Scientist: The target is a lysozyme from an unclassified Caudoviricetes phage, possibly just one domain of it: MALLRLAKTESFDGRAVYVKTNPIAYNDAKHGVAKIVMPHTHALDAPKADAGKVYGLELNSEVEIQGRVGRFLKIKELQKGKQVYVTGNRAYIVL

The starting nanobody, numbered sequentially along its chain, is: QVQLVESGGGLVQPGRSLRLSCAASGYDISRNIVAWYRQAPGKQRELVASITSDGKTYYADSVKGRFTISRDNGKNTVYLQMNSLKPEDTAVYYCNVPDGDYWGQGTQVTVSS

In silico complex, binder last:
């Protein structure tokens, strides 16, 4: 399914009409090298939206992914022996 | 139900300024990241600037020092002040809330002599 319906700059009846509808797209892959595509992205201490932030992930940097828990990705490198996570939302990160 | 509405675009000469607004309804953007993107004809959409709920900002290298993103949470609105405009800034500018993947309809900015 198309995940993005871009706004049309051309009007239907002489007026500009823009419609953008996107379902939130999540990465399906469970492994691979992912690229950070949104600033303000963080490695998290749990696979949930309100998890604690462990460290920042720089825009355009790459992070290796070694699993998925729901809508969150497991980062390969552990932090002090603990699993860290990142959002699987493709607005932030793309495998 | 959620609407993001961009305004403030127009035709301006190089070196001039414009201020874009992104007003949200049906959604409280004060607790969310808001981003401005732009897309010129035949080009890929690019991230221009973003601002977090606590005011941290990001700017693309091509606009750093010329553009300023800010928010007015009382008006549920985010702004993009664009100074020293260049022809290469010509594009449709969109505001976006990444966490909900909400997009506005866009506002055209044209910089031309």
């Amino acid at each position: 399914m198309a995940l993005l319906r871009l706004a049309k700059t051309e009007s239907f009846d002489g007026r500009a009409v823009y419609v953008k509808t996107n379902p939130i797209a999540y990465n399906d892959a469970k492994h691979g090298v992912a690229k950070i595509v949104m600033p303000h992205t963080h490695a998290l201490d749990a696979p949930k939206a309100d998890a604690g932030k462990v460290y920042g992930l720089e825009l355009n940097s790459e992070v290796e992914i070694q699993g998925r828990v729901g809508r969150f990705l497991k980062i390969k490198e552990l932090q002090k022996g603990k699993q860290v996570y990142v959002t699987g939302n493709r607005a932030y990160i793309v495998l | 139900q959620v609407q993001l509405v961009e305004s403030g675009g127009g035709l301006v000469q190089p070196g001039r300024s414009l201020r874009l607004s992104c007003a949200a309804s049906g959604y409280d953007i004060s607790r969310n990241i808001v981003a401005w993107y732009r897309q010129a004809p035949g080009k890929q959409r690019e991230l221009v600037a973003s601002i977090t709920s606590d005011g941290k900002t990001y700017y693309a290298d091509s606009v750093k020092g010329r553009f300023t993103i800010s928010r007015d949470n009382g008006k549920n609105t985010v702004y993009l002040q664009m100074n020293s405009l260049k022809p290469e800034d010509t594009a449709v500018y969109y505001c976006n809330v990444p966490d909900g993947d909400y997009w506005g309809q866009g506002t055209q900015v044209t910089v031309s002599s």

Colleague: The structures are predicted, and every change in binding comes from a computational assessment of them rather than a measurement.

Scientist: What happens if the nanobody takes Ile51 to Glu, Lys56 to Ser and Tyr58 to Lys in CDR2, plus Gly100 to Asn in CDR3?

Colleague: That design is expected to be a much weaker binder. Tyr58 lies against the target's Pro39 and Leu59, while the other three only graze the target. The variant has no reliable placement. Exchanging an aromatic ring for a charge beside nonpolar residues is a plausible cause, but these replacements can't be separated. The starting nanobody remains the working design.

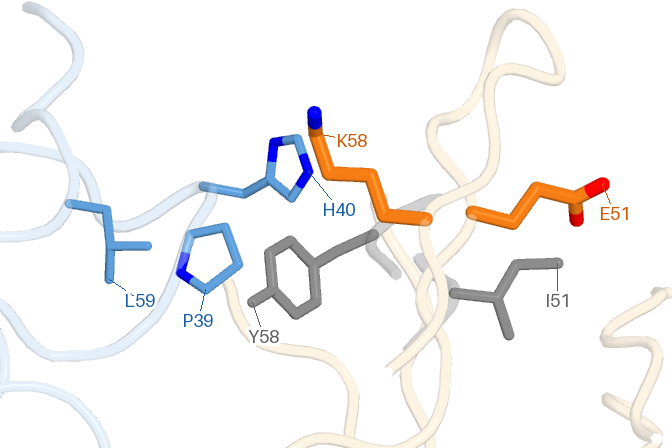
Tyr58 to Lys and Ile51 to Glu near the target's Pro39, His40 and Leu59, with old side chains gray, new ones orange and target residues blue. In every panel, a dashed line is a polar contact in that particular model; the text counts only contacts that most of the models share.

Scientist: And Asp99 to Tyr, in CDR3?

Colleague: It is predicted to impair binding severely. Asp99 hydrogen-bonds to the target's Tyr92 and rests against it. With tyrosine the complex becomes too uncertain to read new contacts, so Asp99 stays.

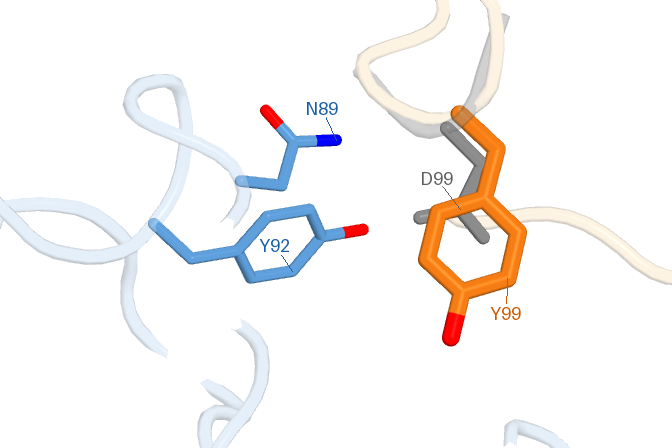
Asp99 to Tyr by the target's Asn89 and Tyr92, with the variant overlaid on the earlier pose.

Scientist: How about Lys56 to Asn on its own?

Colleague: Predicted binding is essentially unchanged. Both side chains merely brush the target's His40, suggesting that the charge contributes little here. The working design keeps Lys56.

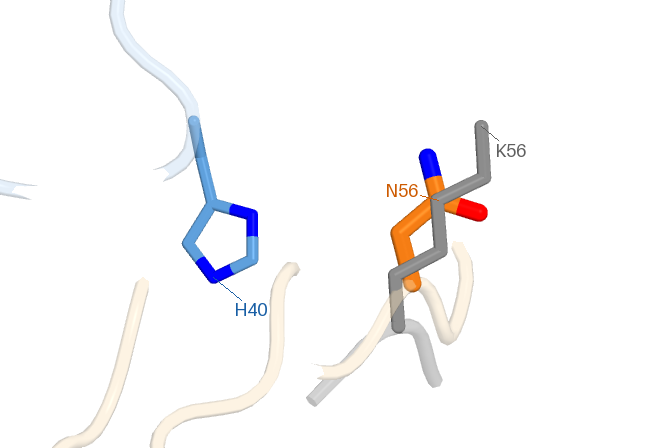
Lys56 to Asn near the target's His40.

Scientist: What does Thr52 to Ser do, also in CDR2?

Colleague: This design is expected to be a stronger binder, and it becomes the working design. Both residues sit against the target's His40, but the nanobody shifts position. Serine keeps the hydroxyl and lacks threonine's methyl group, which may let the loop settle more comfortably.

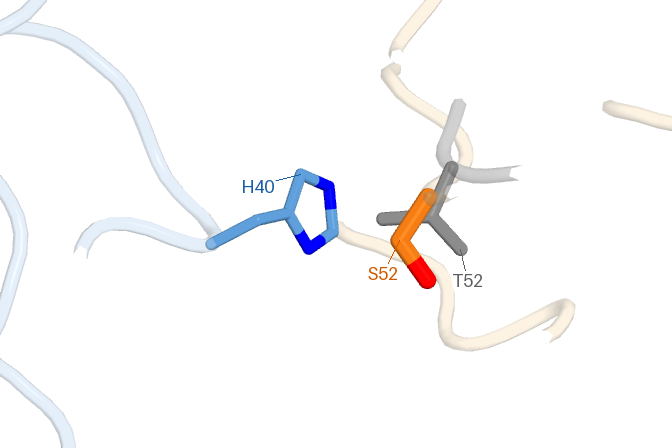
Thr52 to Ser beside the target's His40.

Scientist: With that in place, what about Asp99 to Trp?

Colleague: The replacement is predicted to impair binding and isn't kept. It removes the aspartate that hydrogen-bonds to the target's Tyr92, and no dependable pose shows what the large indole ring does instead.

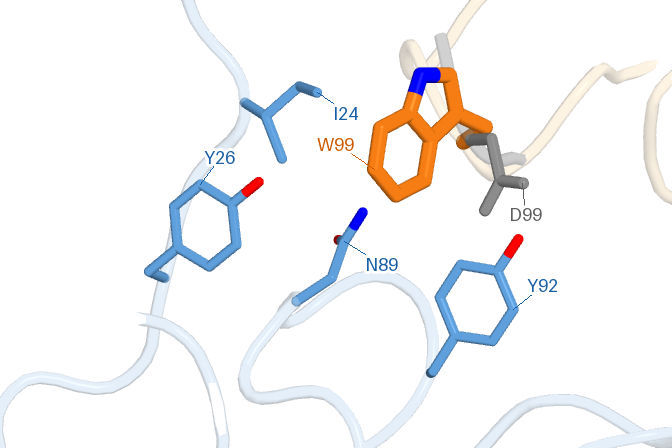
Asp99 to Trp near the target's Ile24, Tyr26, Asn89 and Tyr92.

Scientist: And Asn96 to Leu, at the base of CDR3?

Colleague: A weaker binder is expected, so Asn96 stays. It has only a glancing contact with the target's Met38. Leucine might seem a natural partner for methionine, but it makes no consistent target contact and the pose moves. Perhaps asparagine helps shape the loop.

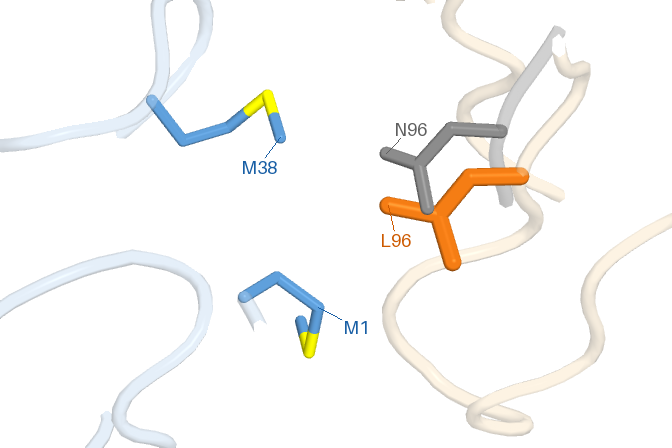
Asn96 to Leu with the target's Met1 and Met38.

Scientist: What comes of Asp101 to Asn, further along that loop?

Colleague: It is predicted to improve binding greatly. Asp101 forms a salt bridge with the target's Lys20 and touches its Leu4. Asn101 instead hydrogen-bonds to the backbone of the target's Asn22 and Pro23, and nestles against Asn22 and Ile24. An amide can donate hydrogen bonds to backbone carbonyls, which a carboxylate cannot, and that apparently outweighs the salt bridge. Asn101 joins the working design.

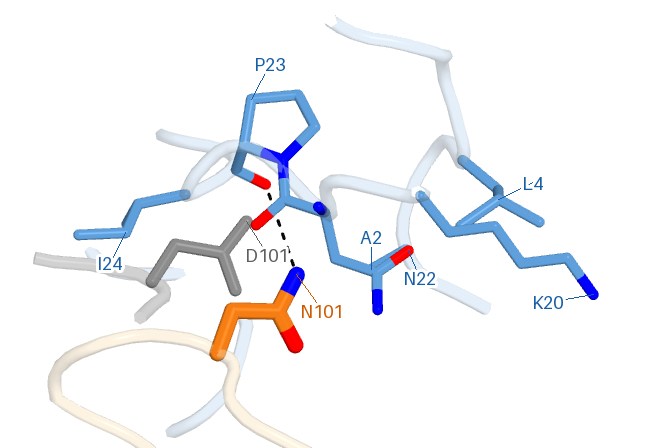
Asp101 to Asn among the target's Lys20, Asn22, Pro23 and Ile24.

Scientist: Suppose we combine Ile33 to His in CDR1 with Ile51 to Asn, Tyr58 to Leu and Asp99 to Leu?

Colleague: The combination is predicted to impair binding heavily and is dropped. Ile33 sits against the target's His40 and Tyr92, Tyr58 covers its Pro39 and Leu59, and Asp99 bonds to its Tyr92. Ile51 is peripheral. Much of the interface changes at once, and without a credible pose no single replacement can be blamed.

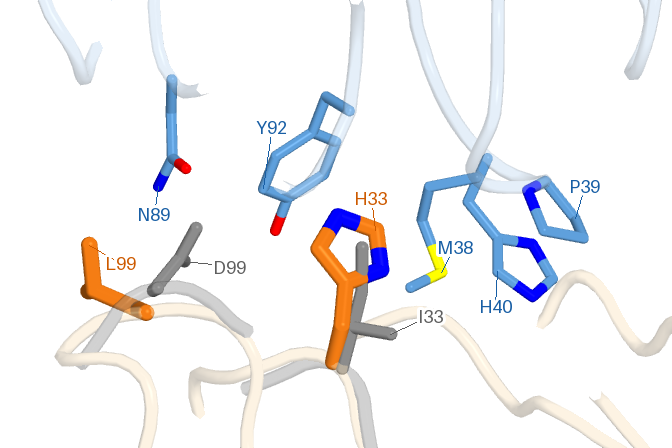
Ile33 to His and Asp99 to Leu near the target's Met38, His40 and Tyr92, with the variant overlaid on the earlier pose.

Scientist: What about Arg31 to Gly, Asp54 to Glu, Asp99 to Trp and Gly100 to Glu together?

Colleague: That is expected to be a stronger binder, and all four enter the working design. Glu54, longer than aspartate, reaches a salt bridge with the target's Lys53. Trp99 spreads across the target's Ala49, Thr87 and Tyr92, with backbone hydrogen bonds to Asn89 and Tyr92. Position 31 stays clear of the target, and Glu100 only skims its Ile24. Elsewhere, the nanobody's Ile33 gains contact with the target's Met38, while Pro98 loses a backbone hydrogen bond to the target's Asn89 and Asn101 loses its packing against Ile24.

Scientist: Yet Trp99 alone was unfavorable?

Colleague: Yes, when position 101 was still aspartate. Its effect may depend on Asn101 or on the accompanying replacements, and none of the four can be credited individually.

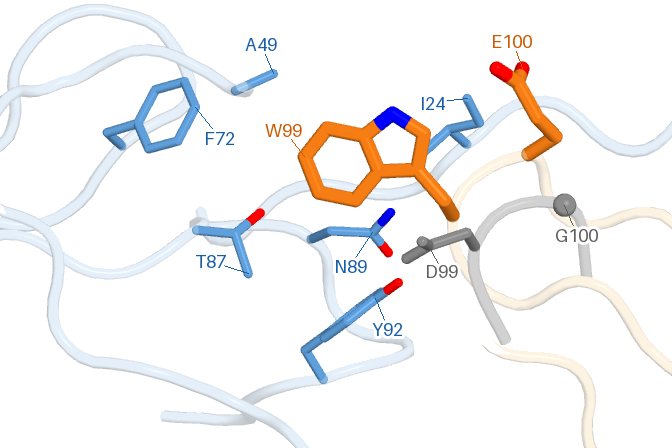
Asp99 to Trp and Gly100 to Glu near the target's Ile24, Ala49, Thr87, Asn89 and Tyr92.

Scientist: Then Thr57 to Asn, Tyr58 to Ile, Trp99 to Tyr and Asn101 to Met?

Colleague: A far weaker binder is expected, so the working design stands. Thr57 hardly meets the target, but Tyr58 and Trp99 supply broad ring surfaces, and methionine cannot reproduce Asn101's side-chain hydrogen bonding. Any of those changes could matter, and the variant's placement is too uncertain to say which.

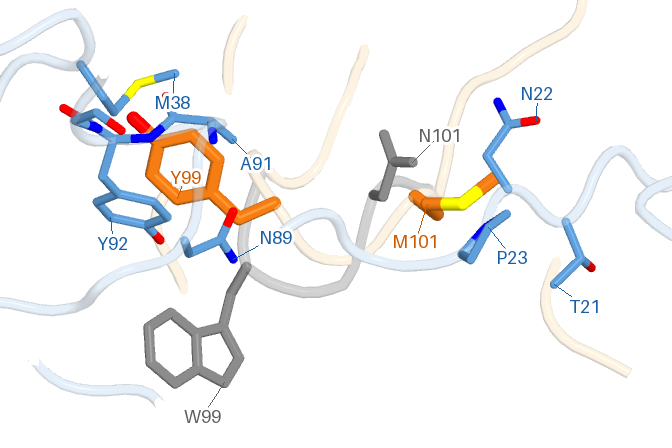
Trp99 to Tyr and Asn101 to Met near the target's Asn22, Pro23, Asn89 and Tyr92, with the variant overlaid on the earlier pose.

Scientist: How does Tyr58 to Leu fare by itself?

Colleague: It is predicted to impair binding sharply and is set aside. No trustworthy pose emerges, which suggests that being hydrophobic isn't enough beside the target's Pro39 and Leu59. Aromatic rings stack well on proline, and leucine lacks that flat face.

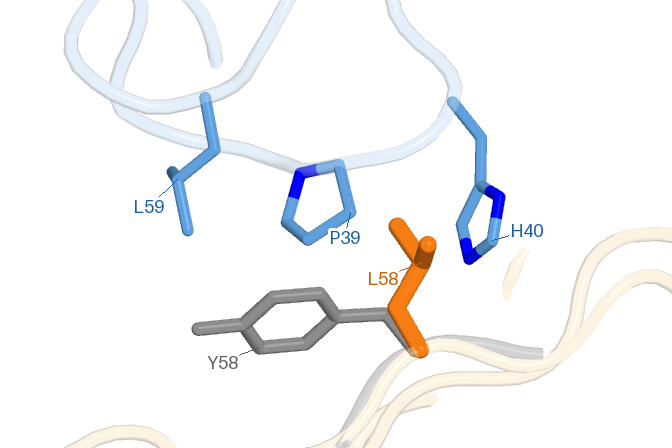
Tyr58 to Leu by the target's Pro39, His40 and Leu59, with the variant overlaid on the earlier pose.

Scientist: And Pro98 to Phe, in CDR3?

Colleague: Expect a much weaker binder, so Pro98 remains. It fits against the target's Met38 and Tyr92, whereas the phenylalanine variant can't be placed with confidence. The larger ring may crowd that spot, or the loop may need proline's rigidity.

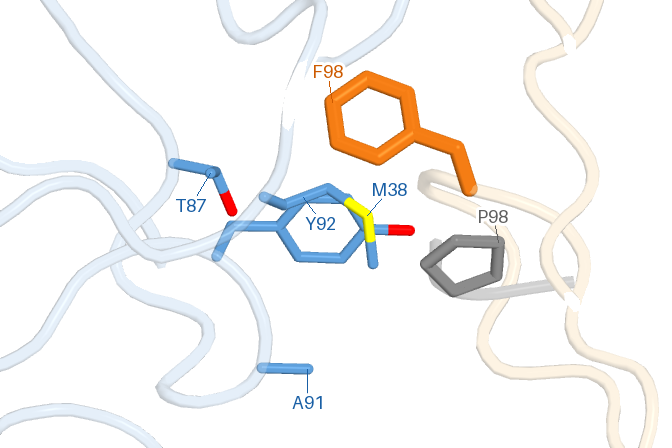
Pro98 to Phe near the target's Met38, Thr87, Ala91 and Tyr92.

Scientist: What if we now make Ser52 to Thr?

Colleague: That reversal is predicted to impair binding, and serine is retained. Threonine still meets the target's His40, but the nanobody's Ile33 loses Met38, its Glu54 loses Lys53, and its Trp99 loses the backbone bond to Tyr92. An extra methyl group seems to disturb the fit well beyond its own position.

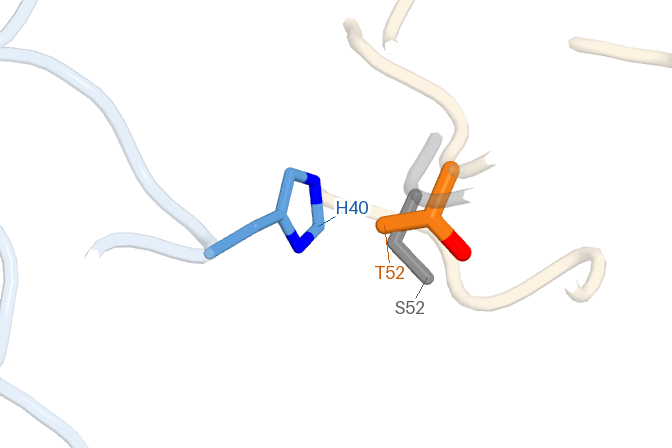
Ser52 to Thr beside the target's His40.

Scientist: What about Tyr58 to Asp?

Colleague: The design is expected to be a far weaker binder and isn't adopted. It has no convincing pose. A short, charged side chain is probably a poor substitute for a ring covering the target's Pro39 and Leu59.

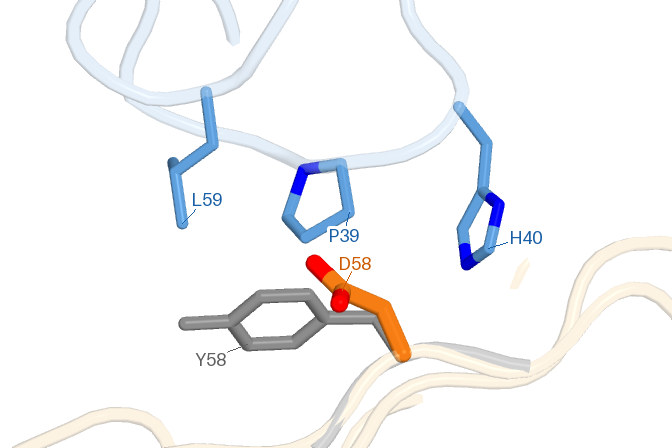
Tyr58 to Asp by the target's Pro39, His40 and Leu59, with the variant overlaid on the earlier pose.

Scientist: How do Asn32 to Ser, Ile33 to Leu, Trp99 to Asp and Asn101 to Asp do together?

Colleague: They are predicted to impair binding substantially, and none is kept. Position 32 makes no lasting target contact either way. Leu33 holds the target's Met38 and His40 but loses Tyr92. Asp99 bonds to and touches Tyr92 without tryptophan's reach to Ala49 and Thr87. Asp101 only skirts the target's loop from Lys20 to Ile24, giving up the backbone hydrogen bonds. These losses probably add up.

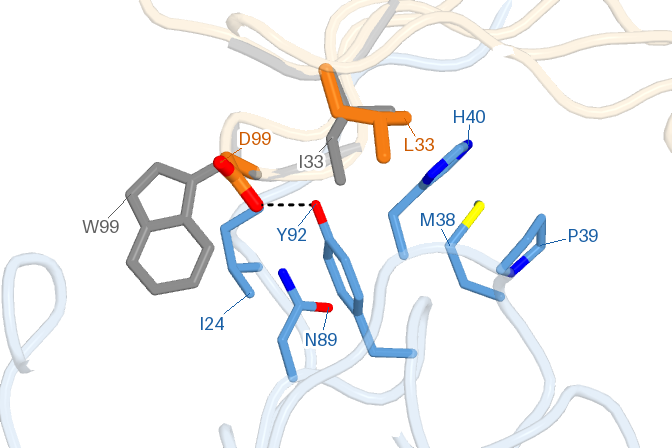
Trp99 to Asp and Ile33 to Leu near the target's Met38, His40, Asn89 and Tyr92, with the earlier binder overlaid on the new pose.

Scientist: And Ile33 to Leu, Ser52 to Thr, Trp99 to Asp and Asn101 to Asp?

Colleague: This is also expected to be a much weaker binder. Leu33 keeps only the target's Met38, Thr52 still meets His40, and Asp99's contacts narrow to Tyr92. Asp101 trades the backbone bonds for a salt bridge with the target's Lys20 and contact with Ile24. The nanobody's Lys56, Pro98 and Trp103 gain contacts, but its Ser50 loses a hydrogen bond to His40 and its Glu54 loses Lys53. The gains apparently don't compensate, and the working design is unchanged.

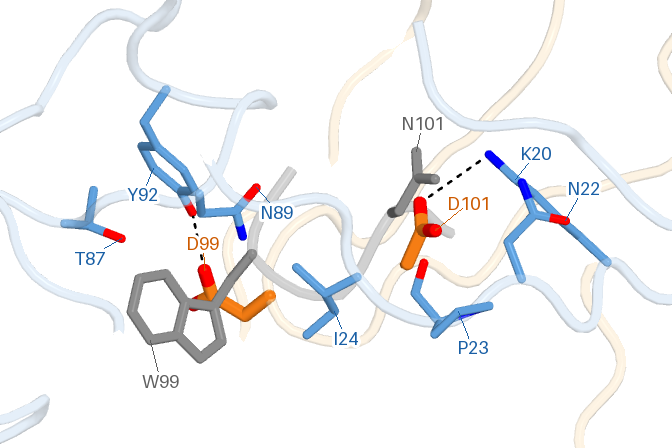
Trp99 to Asp and Asn101 to Asp near the target's Lys20, Asn22, Pro23, Ile24 and Tyr92.

Scientist: Which design comes out best overall?

Colleague: The one carrying Arg31 to Gly, Thr52 to Ser, Asp54 to Glu, Asp99 to Trp, Gly100 to Glu and Asp101 to Asn. It has a confidently predicted interface and is expected to be a much stronger binder than the start: QVQLVESGGGLVQPGRSLRLSCAASGYDISGNIVAWYRQAPGKQRELVASISSEGKTYYADSVKGRFTISRDNGKNTVYLQMNSLKPEDTAVYYCNVPWENYWGQGTQVTVSS

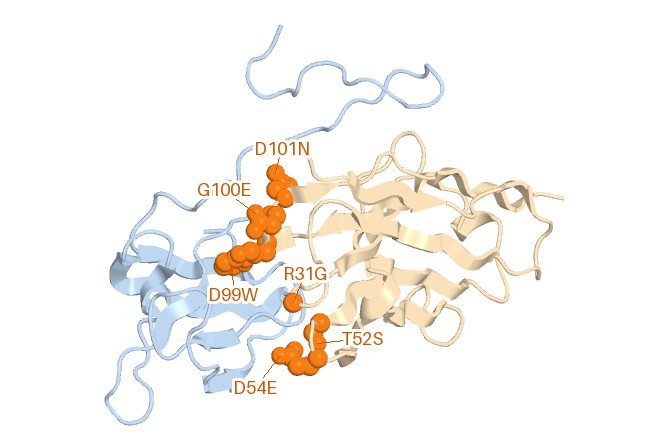
The final complex, with the target pale blue, the nanobody pale orange and side chains that differ from the start as orange spheres.

Scientist: So what does this target want from a binder?

Colleague: The predictions favor close packing around the target's Met38, Pro39, His40 and Tyr92. On the nanobody, that means Tyr58's ring and the framework's Leu47 against Pro39, compact Pro98 against Met38 and Tyr92, and Ile33 spanning Met38, His40 and Tyr92. Small hydroxyl side chains, Ser50 and Ser52, suit His40. Position 101 favors a neutral amide that bonds to the backbone of the target's Asn22 and Pro23, even at the cost of a salt bridge.

Trp99 over the target's Tyr92 and Glu54 reaching its Lys53 belong to the best predicted design, but their benefit is seen only as part of a group. The predictions argue against leucine or aspartate at nanobody position 58, phenylalanine at 98, threonine at 52, leucine at 96 and aspartate at 101, and against assuming that a large aromatic residue at 99 helps regardless of its neighbors.